# Tuning a minibinder against the UPF0251 protein KKE64_07810

Our target was the bacterial UPF0251 protein KKE64_07810.

Target sequence: MFPRGRPKKSRIIRDIGKISQFSPRGRPGRPDEAYLTLDMVEALRLVDFKGLSQKEAAKSMGISQQTLSRILKHGHNTVADALVNGKLIRIHGGNFEYKSE

Starting binder sequence: HEEEEEEVMKDVEFDEEFLGELSEEAQAFFLRLEATHKRLKRDRKKALKQAKSPRQRELVRELFFILFKTLKRFMAEQEEIGEEIIEEMKAAAQ

Predicted complex (target, then binder):
Amino acid sequence: MFPRGRPKKSRIIRDIGKISQFSPRGRPGRPDEAYLTLDMVEALRLVDFKGLSQKEAAKSMGISQQTLSRILKHGHNTVADALVNGKLIRIHGGNFEYKSE
Amino acid sequence: HEEEEEEVMKDVEFDEEFLGELSEEAQAFFLRLEATHKRLKRDRKKALKQAKSPRQRELVRELFFILFKTLKRFMAEQEEIGEEIIEEMKAAAQ
Repeated sequence: MFPRGRPKKSRIIRDIGKISQFSPRGRPGRPDEAYLTLDMVEALRLVDFKGLSQKEAAKSMGISQQTLSRILKHGHNTVADALVNGKLIRIHGGNFEYKSE
Repeated sequence: HEEEEEEVMKDVEFDEEFLGELSEEAQAFFLRLEATHKRLKRDRKKALKQAKSPRQRELVRELFFILFKTLKRFMAEQEEIGEEIIEEMKAAAQ
């Protein structure tokens, strides 16, 4: 028998703010930094900017679609974490830095 | 691409009924997402003004487009989770 007046509001906060984590293809940055590797940037560019399908983007990069999907997932999580938590975004190769305030 | 840039940069406001069904803490989180999106628009404007060449300007536009699309994807995912939790609360309350 469960209390009727106990909604899962604390679960909402925990689940809603949570960003999926697993071993990155790139290296972890300092706590206030997020690093995007060149393959993450290229995957994001092909799929999100150019609008290629994941199959087409994988073909363009010479990798499996499975590998592309993992790269995209990691890239999306890295970017979302940096934007939401105000981290400095560094792109491998030193061509751009963005800090969300 | 110009139409797509305008679409991703449109202000994002979560529905008031949706927000009202969330805890105060969750509501504050969604409002922070809205503020993050607006801040990204401001930061893009500043970065474009600081670009020193047509090539650099193009790279700034390309990068910010990726940032906007990723943020909007994340916001939509969070909204979907919030909607699922609201439905669970309604079902439990019977």

Every structure here was computed, so please take each effect on binding as a prediction and never as a measurement.

## Trial 1: A26D

We began with A26D, and predicted engagement of the target waned sharply. Neither the alanine nor the aspartate, in the binder's third helix, held a steady contact with the target, so the contacts did not explain the loss. The binder did shift on the target, and perhaps aspartate, a poor helix former, unsettled its fold. The starting design remained our parent sequence.

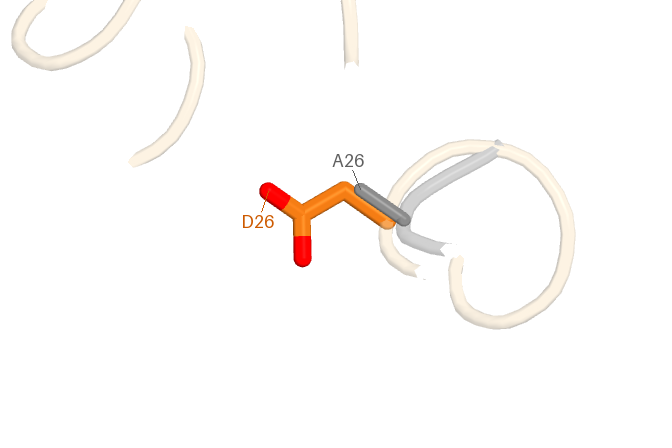
A26D, with the old binder laid onto the new pose, the old side chain gray and the new one orange; target residues, blue in close-ups, are too distant to appear. In every panel, a dashed line is a polar contact in that particular model; the discussion ignores those that don't recur across predictions.

## Trial 2: L59R

With L59R, the modelled association of binder and target seemed to hold. Leu59, in the binder's fourth helix, had no regular partner, and although the pose moved, arginine only grazed the target's Ile91. The long, charged side chain apparently found little to do there, and leucine stayed.

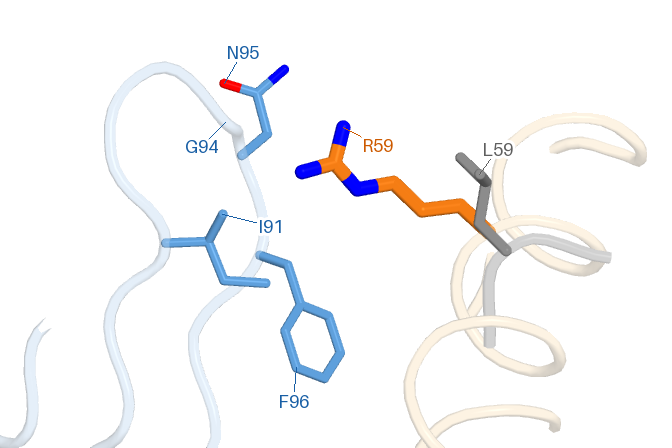
L59R beside target residues Ile91, Gly94, Asn95 and Phe96.

## Trial 3: F65T

Under F65T, predicted affinity held about steady. Phe65, also in the binder's fourth helix, had rested against the target's Asp48 and Phe49. In a shifted pose, threonine let go of Asp48 but still reached Phe49, which suggested that an aromatic ring was not essential here. The parent sequence kept its phenylalanine.

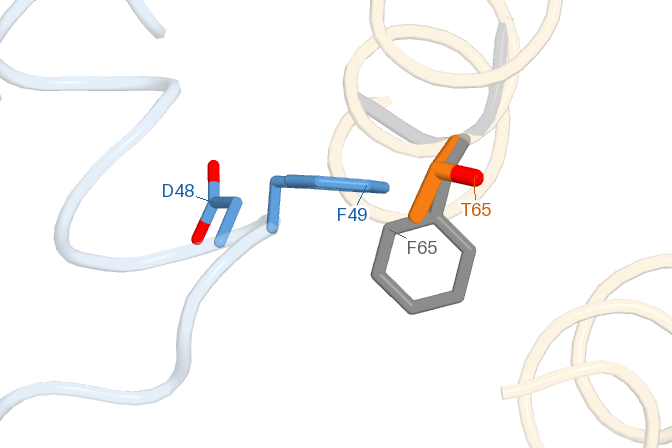
F65T with target residues Asp48 and Phe49, the old binder superimposed on the new pose.

## Trial 4: H1N

Engagement by the H1N variant was predicted to persist essentially unchanged. The histidine, in the loop at the very start of the binder, had leaned on the target's Phe49. With asparagine the pose moved and that contact lapsed. Chain ends are often mobile, so it may have been worth little. The substitution was not kept.

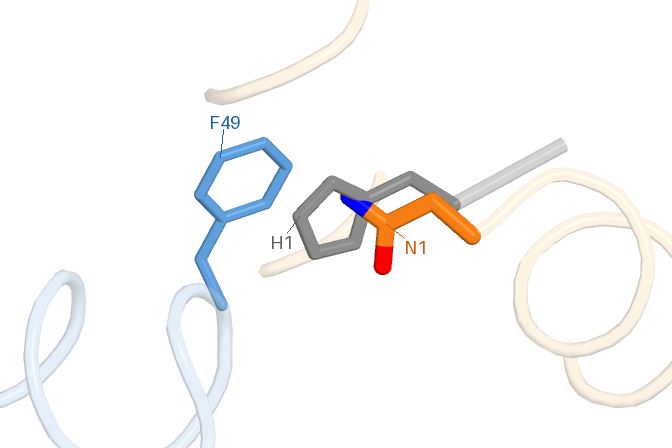
H1N near the target's Phe49.

## Trial 5: L67M

With L67M, the computed association seemed to improve. Leu67, in the binder's fourth helix, had lain against the target's Val79 and Tyr98. Methionine kept Val79 and traded Tyr98 for Leu83, and as the binder resettled, its Thr70 picked up the target's Ala80.

Why should one hydrophobic residue beat another? Methionine is unbranched and flexible, and it plausibly let the binder sit more comfortably along this nonpolar face of a target helix. The variant became our parent sequence.

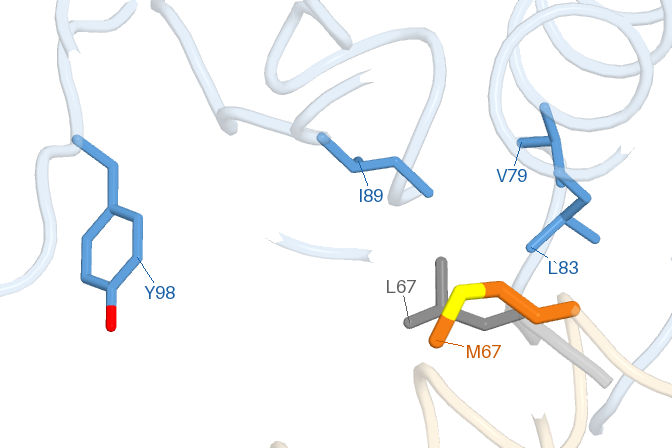
L67M among target residues Val79, Leu83, Ile89 and Tyr98.

## Trial 6: T70L

Under T70L, expected affinity went down steeply. The binder's Thr70, one turn along from Met67, had fitted against the target's His76, Val79 and Ala80. Leucine lost Ala80, and the damage spread as the pose changed: the binder's Phe74 also left Ala80, and its Arg73 lost a salt bridge to the target's Asp48. The likely reading is that leucine was too bulky and wedged the surfaces apart. Threonine stayed.

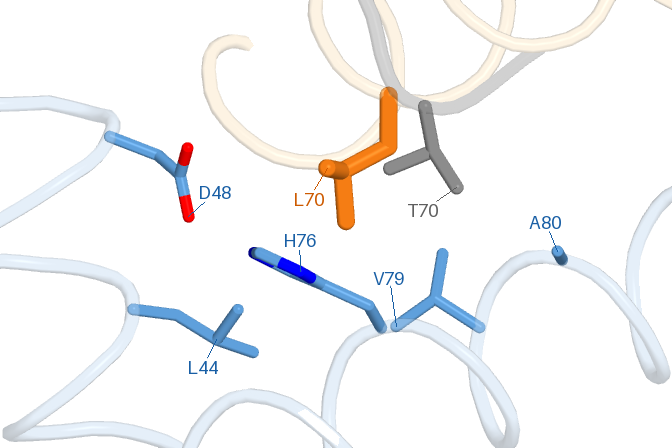
T70L with target residues Leu44, Asp48, His76, Val79 and Ala80.

## Trial 7: F65G

Predicted engagement by the F65G variant waned. The binder's phenylalanine had covered the target's Asp48 and Phe49, and glycine held on to neither. Recall that threonine, in the earlier parent sequence, had kept Phe49 at no evident cost. So this position seemed to need some side chain, whether to meet the target or to steady a helix that glycine would loosen. Phe65 was retained.

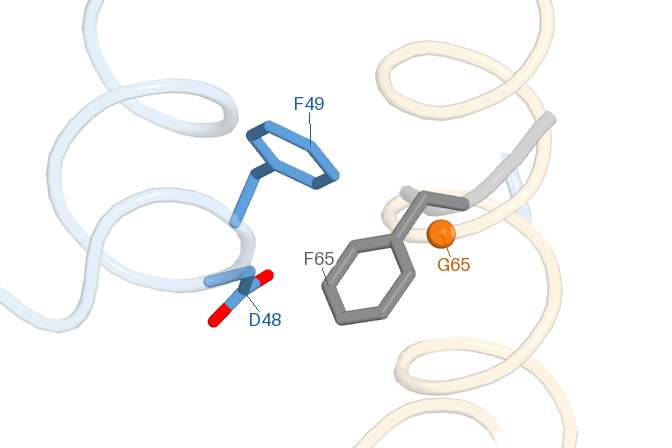
F65G opposite target residues Asp48 and Phe49.

## Trial 8: H1N

With H1N, now alongside Met67, the modelled association again seemed to hold. This time the binder's His1 had both touched the target's Phe49 and hydrogen-bonded to its backbone, while asparagine made no lasting contact. Even a hydrogen bond, then, could apparently be spared at this end of the chain. The parent sequence was unchanged.

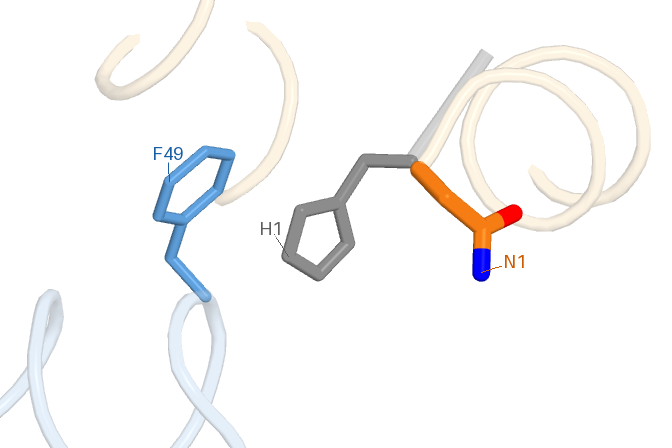
H1N and the target's Phe49.

## Trial 9: L71F

Under L71F, computed affinity fell a long way. Leu71, in the binder's fourth helix, had only brushed the target's Leu83, whereas phenylalanine pressed against both Leu83 and Val84. On contacts alone you might have expected a gain. But the pose moved too, and the ring may have crowded the interface or the binder's own helices. It was not carried forward.

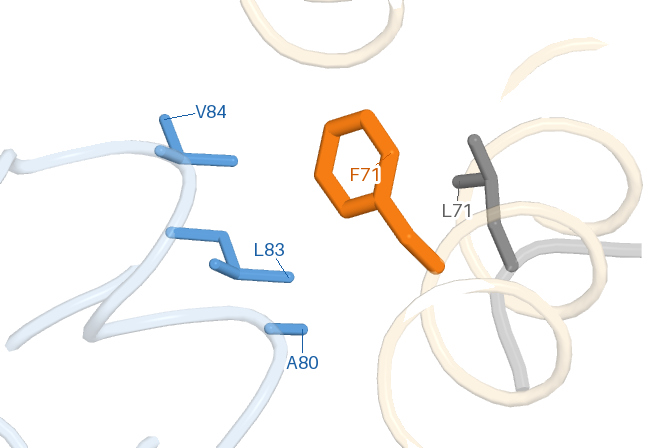
L71F beside target residues Ala80, Leu83 and Val84.

## Trial 10: F29W

Modelled engagement by the F29W variant persisted at about the same level. Phe29, in the binder's third helix, had sat on the target's Ile16. Tryptophan kept that contact and added Val84, and in the altered pose the binder's Arg32 hydrogen-bonded to the target's Asn85. There seemed to be room for a larger ring here, but the additions brought no clear benefit, and phenylalanine stayed.

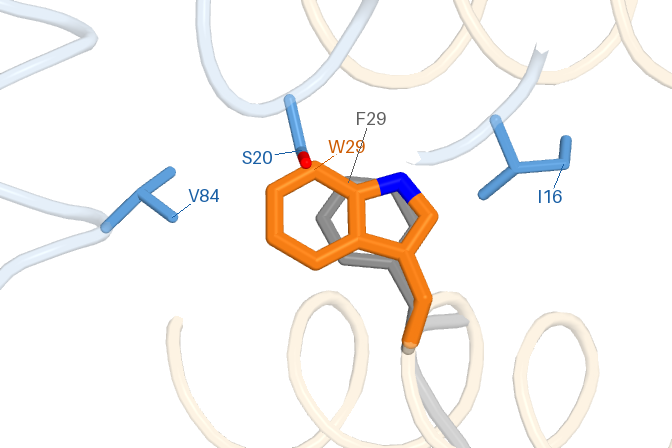
F29W with target residues Ile16, Ser20 and Val84, the old binder overlaid on the new pose.

## Trial 11: F74D

With F74D, the predicted association seemed to deteriorate badly. Phe74, in the binder's fourth helix, had lain across the target's Ala80 and Val84. The aspartate variant could not be placed reliably on the target, so we cannot say what it touched. A charged carboxylate is costly to bury against nonpolar side chains, and that, together with losing the ring, probably accounted for the result. The parent sequence stood.

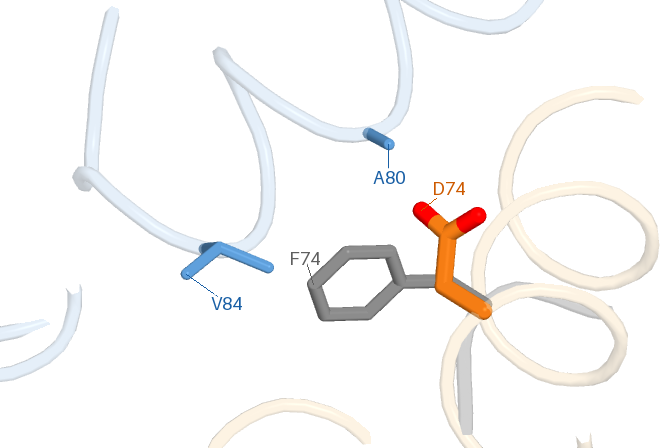
F74D near target residues Ala80 and Val84, the variant laid onto the earlier design's pose.

## Trial 12: S23V

Engagement by the S23V variant was predicted to wane. Position 23 lay in a binder loop, where neither serine nor valine had a stable partner on the target, so the contacts offered no explanation. The pose did change. Serine often caps the start of a helix, which valine cannot do, though that remains a guess here. Serine was kept.

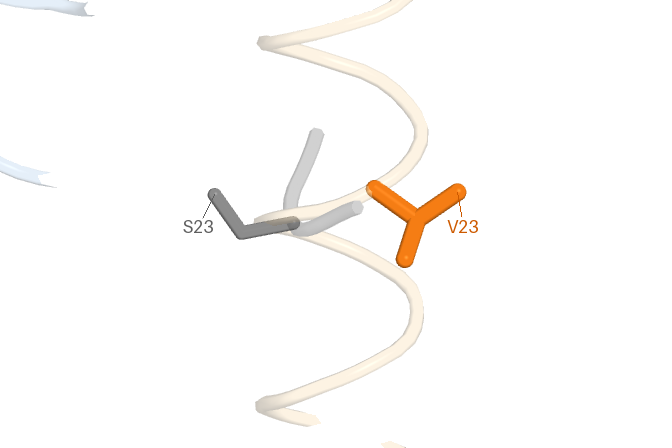
S23V, with the old binder superimposed on the new pose and no target residue near enough to draw.

## Trial 13: E62Q

Under E62Q, expected affinity held roughly steady. Glutamate and glutamine, at this position in the binder's fourth helix, both rested on the target's Phe49, despite a shift in pose. The two have nearly the same shape, so the negative charge appeared to matter little, even with the target's Arg45 nearby. Glutamate remained in the parent sequence.

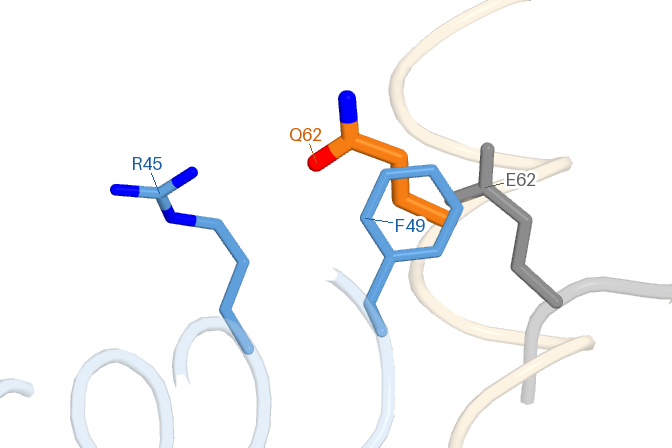
E62Q beside target residues Arg45 and Phe49.

## Trial 14: I66V

With I66V, the computed association seemed to deteriorate severely. Ile66, in the binder's fourth helix, had nestled against the target's Leu44 and Arg45. Valine reached only Leu44, and the binder moved. Notice how small the chemical change was, just one carbon removed. The full length of isoleucine was probably needed to seat the binder against this target helix, and isoleucine stayed.

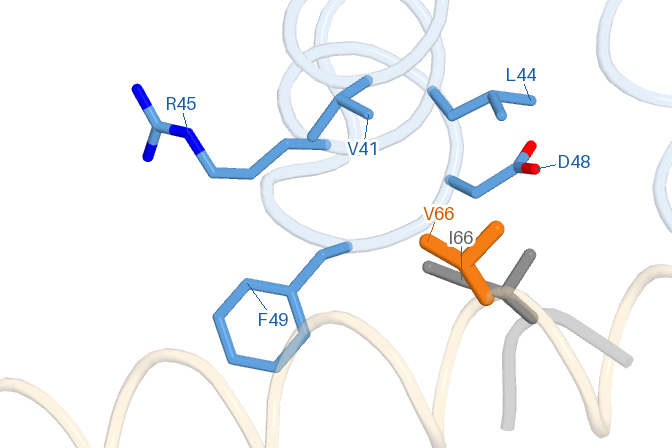
I66V among target residues Val41, Leu44, Arg45, Asp48 and Phe49.

## Trial 15: D43I

Under D43I, predicted affinity dropped heavily. Asp43, in the binder's third helix, had no persistent target contact in this parent sequence, and isoleucine merely skimmed the target's Tyr98 in a changed pose. That hardly explained so large a loss. In the starting design, however, Asp43 had hydrogen-bonded to Tyr98, so a branched, nonpolar residue may have removed a useful polar option. The substitution was dropped.

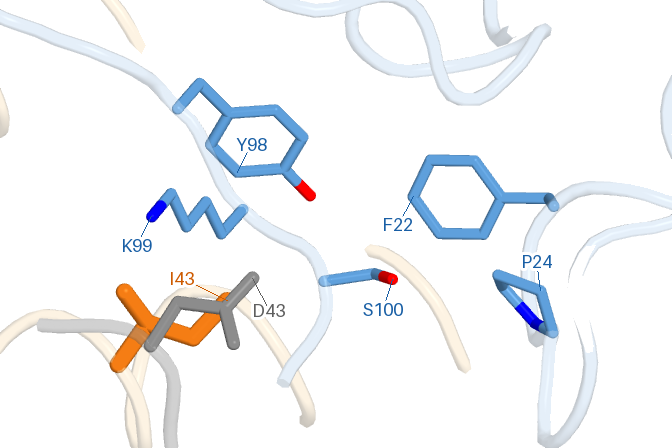
D43I with target residues Phe22, Pro24, Tyr98, Lys99 and Ser100, the old binder laid onto the new pose.

## Trial 16: L63M

Predicted engagement by the L63M variant intensified. Leu63, in the binder's fourth helix, had touched the target's Ile91, and methionine spanned both Ile91 and Phe96. Its neighbours joined in as the pose adjusted: the binder's Leu59 met the target's Asn95 and Phe96, and the binder's Phe64 also reached Phe96.

The longer, more pliable side chain seems to have drawn this stretch of helix onto the hydrophobic residues of the target's strands. This variant, carrying both methionines, became the parent sequence.

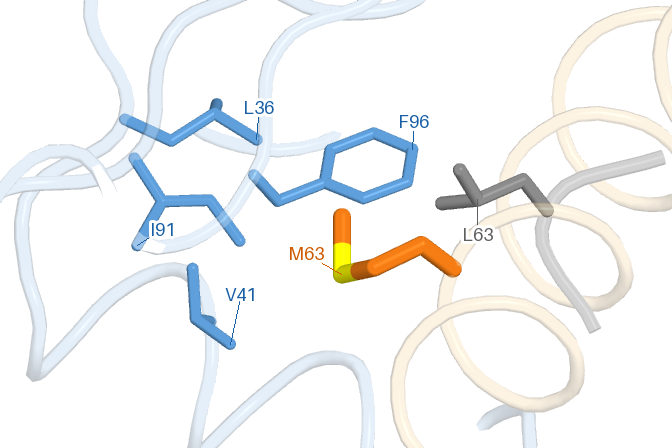
L63M among target residues Leu36, Val41, Ile91 and Phe96.

## Trial 17: M89D

With M89D, the modelled association seemed to hold. Met89, near the far end of the binder's fourth helix, had touched the target's Ile12. Aspartate found no steady partner, the pose moved, and the binder's Met67 lost touch with the target's Ile89. Compare that with aspartate at position 74: out here the charge could presumably stay in water, and the lost contacts appeared dispensable. Methionine was kept.

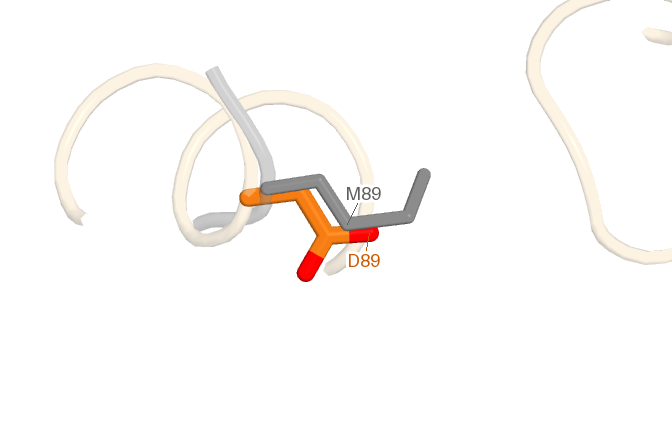
M89D, with the old binder overlaid on the new pose and no target residue within drawing range.

## Trial 18: Q78F

Under Q78F, computed affinity went down greatly. Gln78, in the binder's fourth helix, had made no sustained contact with the target. Phenylalanine found the target's Ile16, but the pose changed and the binder's Leu33 came away from the target's Val84. The ring may have won a peripheral contact by tilting the binder off a more valuable surface. The parent sequence kept its glutamine.

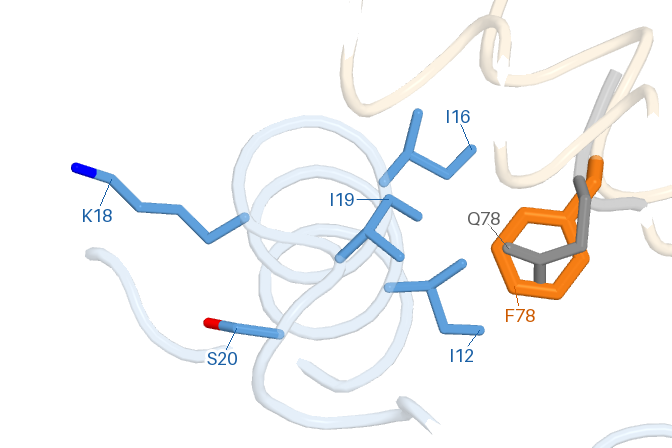
Q78F with target residues Ile12, Ile16, Lys18, Ile19 and Ser20.

## The resulting design and its lessons

The best design overall carried L67M and L63M, and it was predicted to bind far better than the starting design.

Final binder sequence: HEEEEEEVMKDVEFDEEFLGELSEEAQAFFLRLEATHKRLKRDRKKALKQAKSPRQRELVREMFFIMFKTLKRFMAEQEEIGEEIIEEMKAAAQ

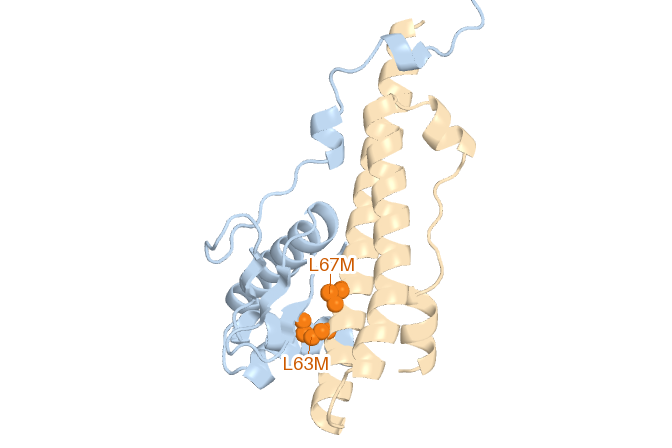
The whole final complex, with the target pale blue, the binder pale orange and the side chains changed from the start as orange spheres.

So what did the predictions favor? Above all, they favored a closely fitted fourth helix. Flexible, hydrophobic methionine suited binder position 63, against the target's Ile91 and Phe96, and position 67, which ended up against the target's Leu83, Ile89, Phe96 and Tyr98. Position 66 called for isoleucine's reach beside the target's Leu44. Position 70 did better with compact threonine against the target's His76, Val79 and Ala80, and position 74 with a nonpolar ring over the target's Phe22, Ala80 and Val84.

Around that core, the final model had the binder's Lys69 and Arg73 making polar contacts with the target's Asp48, and its third helix laying Leu33, Thr36 and Leu40 on the target's Val84, Leu83 and Tyr98. None of those binder positions was tested directly. Binder position 43, by the target's Tyr98, favored aspartate over isoleucine, and position 65 accepted either phenylalanine or threonine against the target's Phe49. Binder positions 1, 29, 59, 62 and 89 tolerated the substitutions tried.

The predictions argued against extra bulk at binder positions 70, 71 and 78, a shorter side chain at 66, glycine at 65 and a negative charge at 74. Away from the interface, they also disfavored valine at 23 and aspartate at 26. What they rewarded was pliable hydrophobic side chains at positions that already faced the target's nonpolar surface.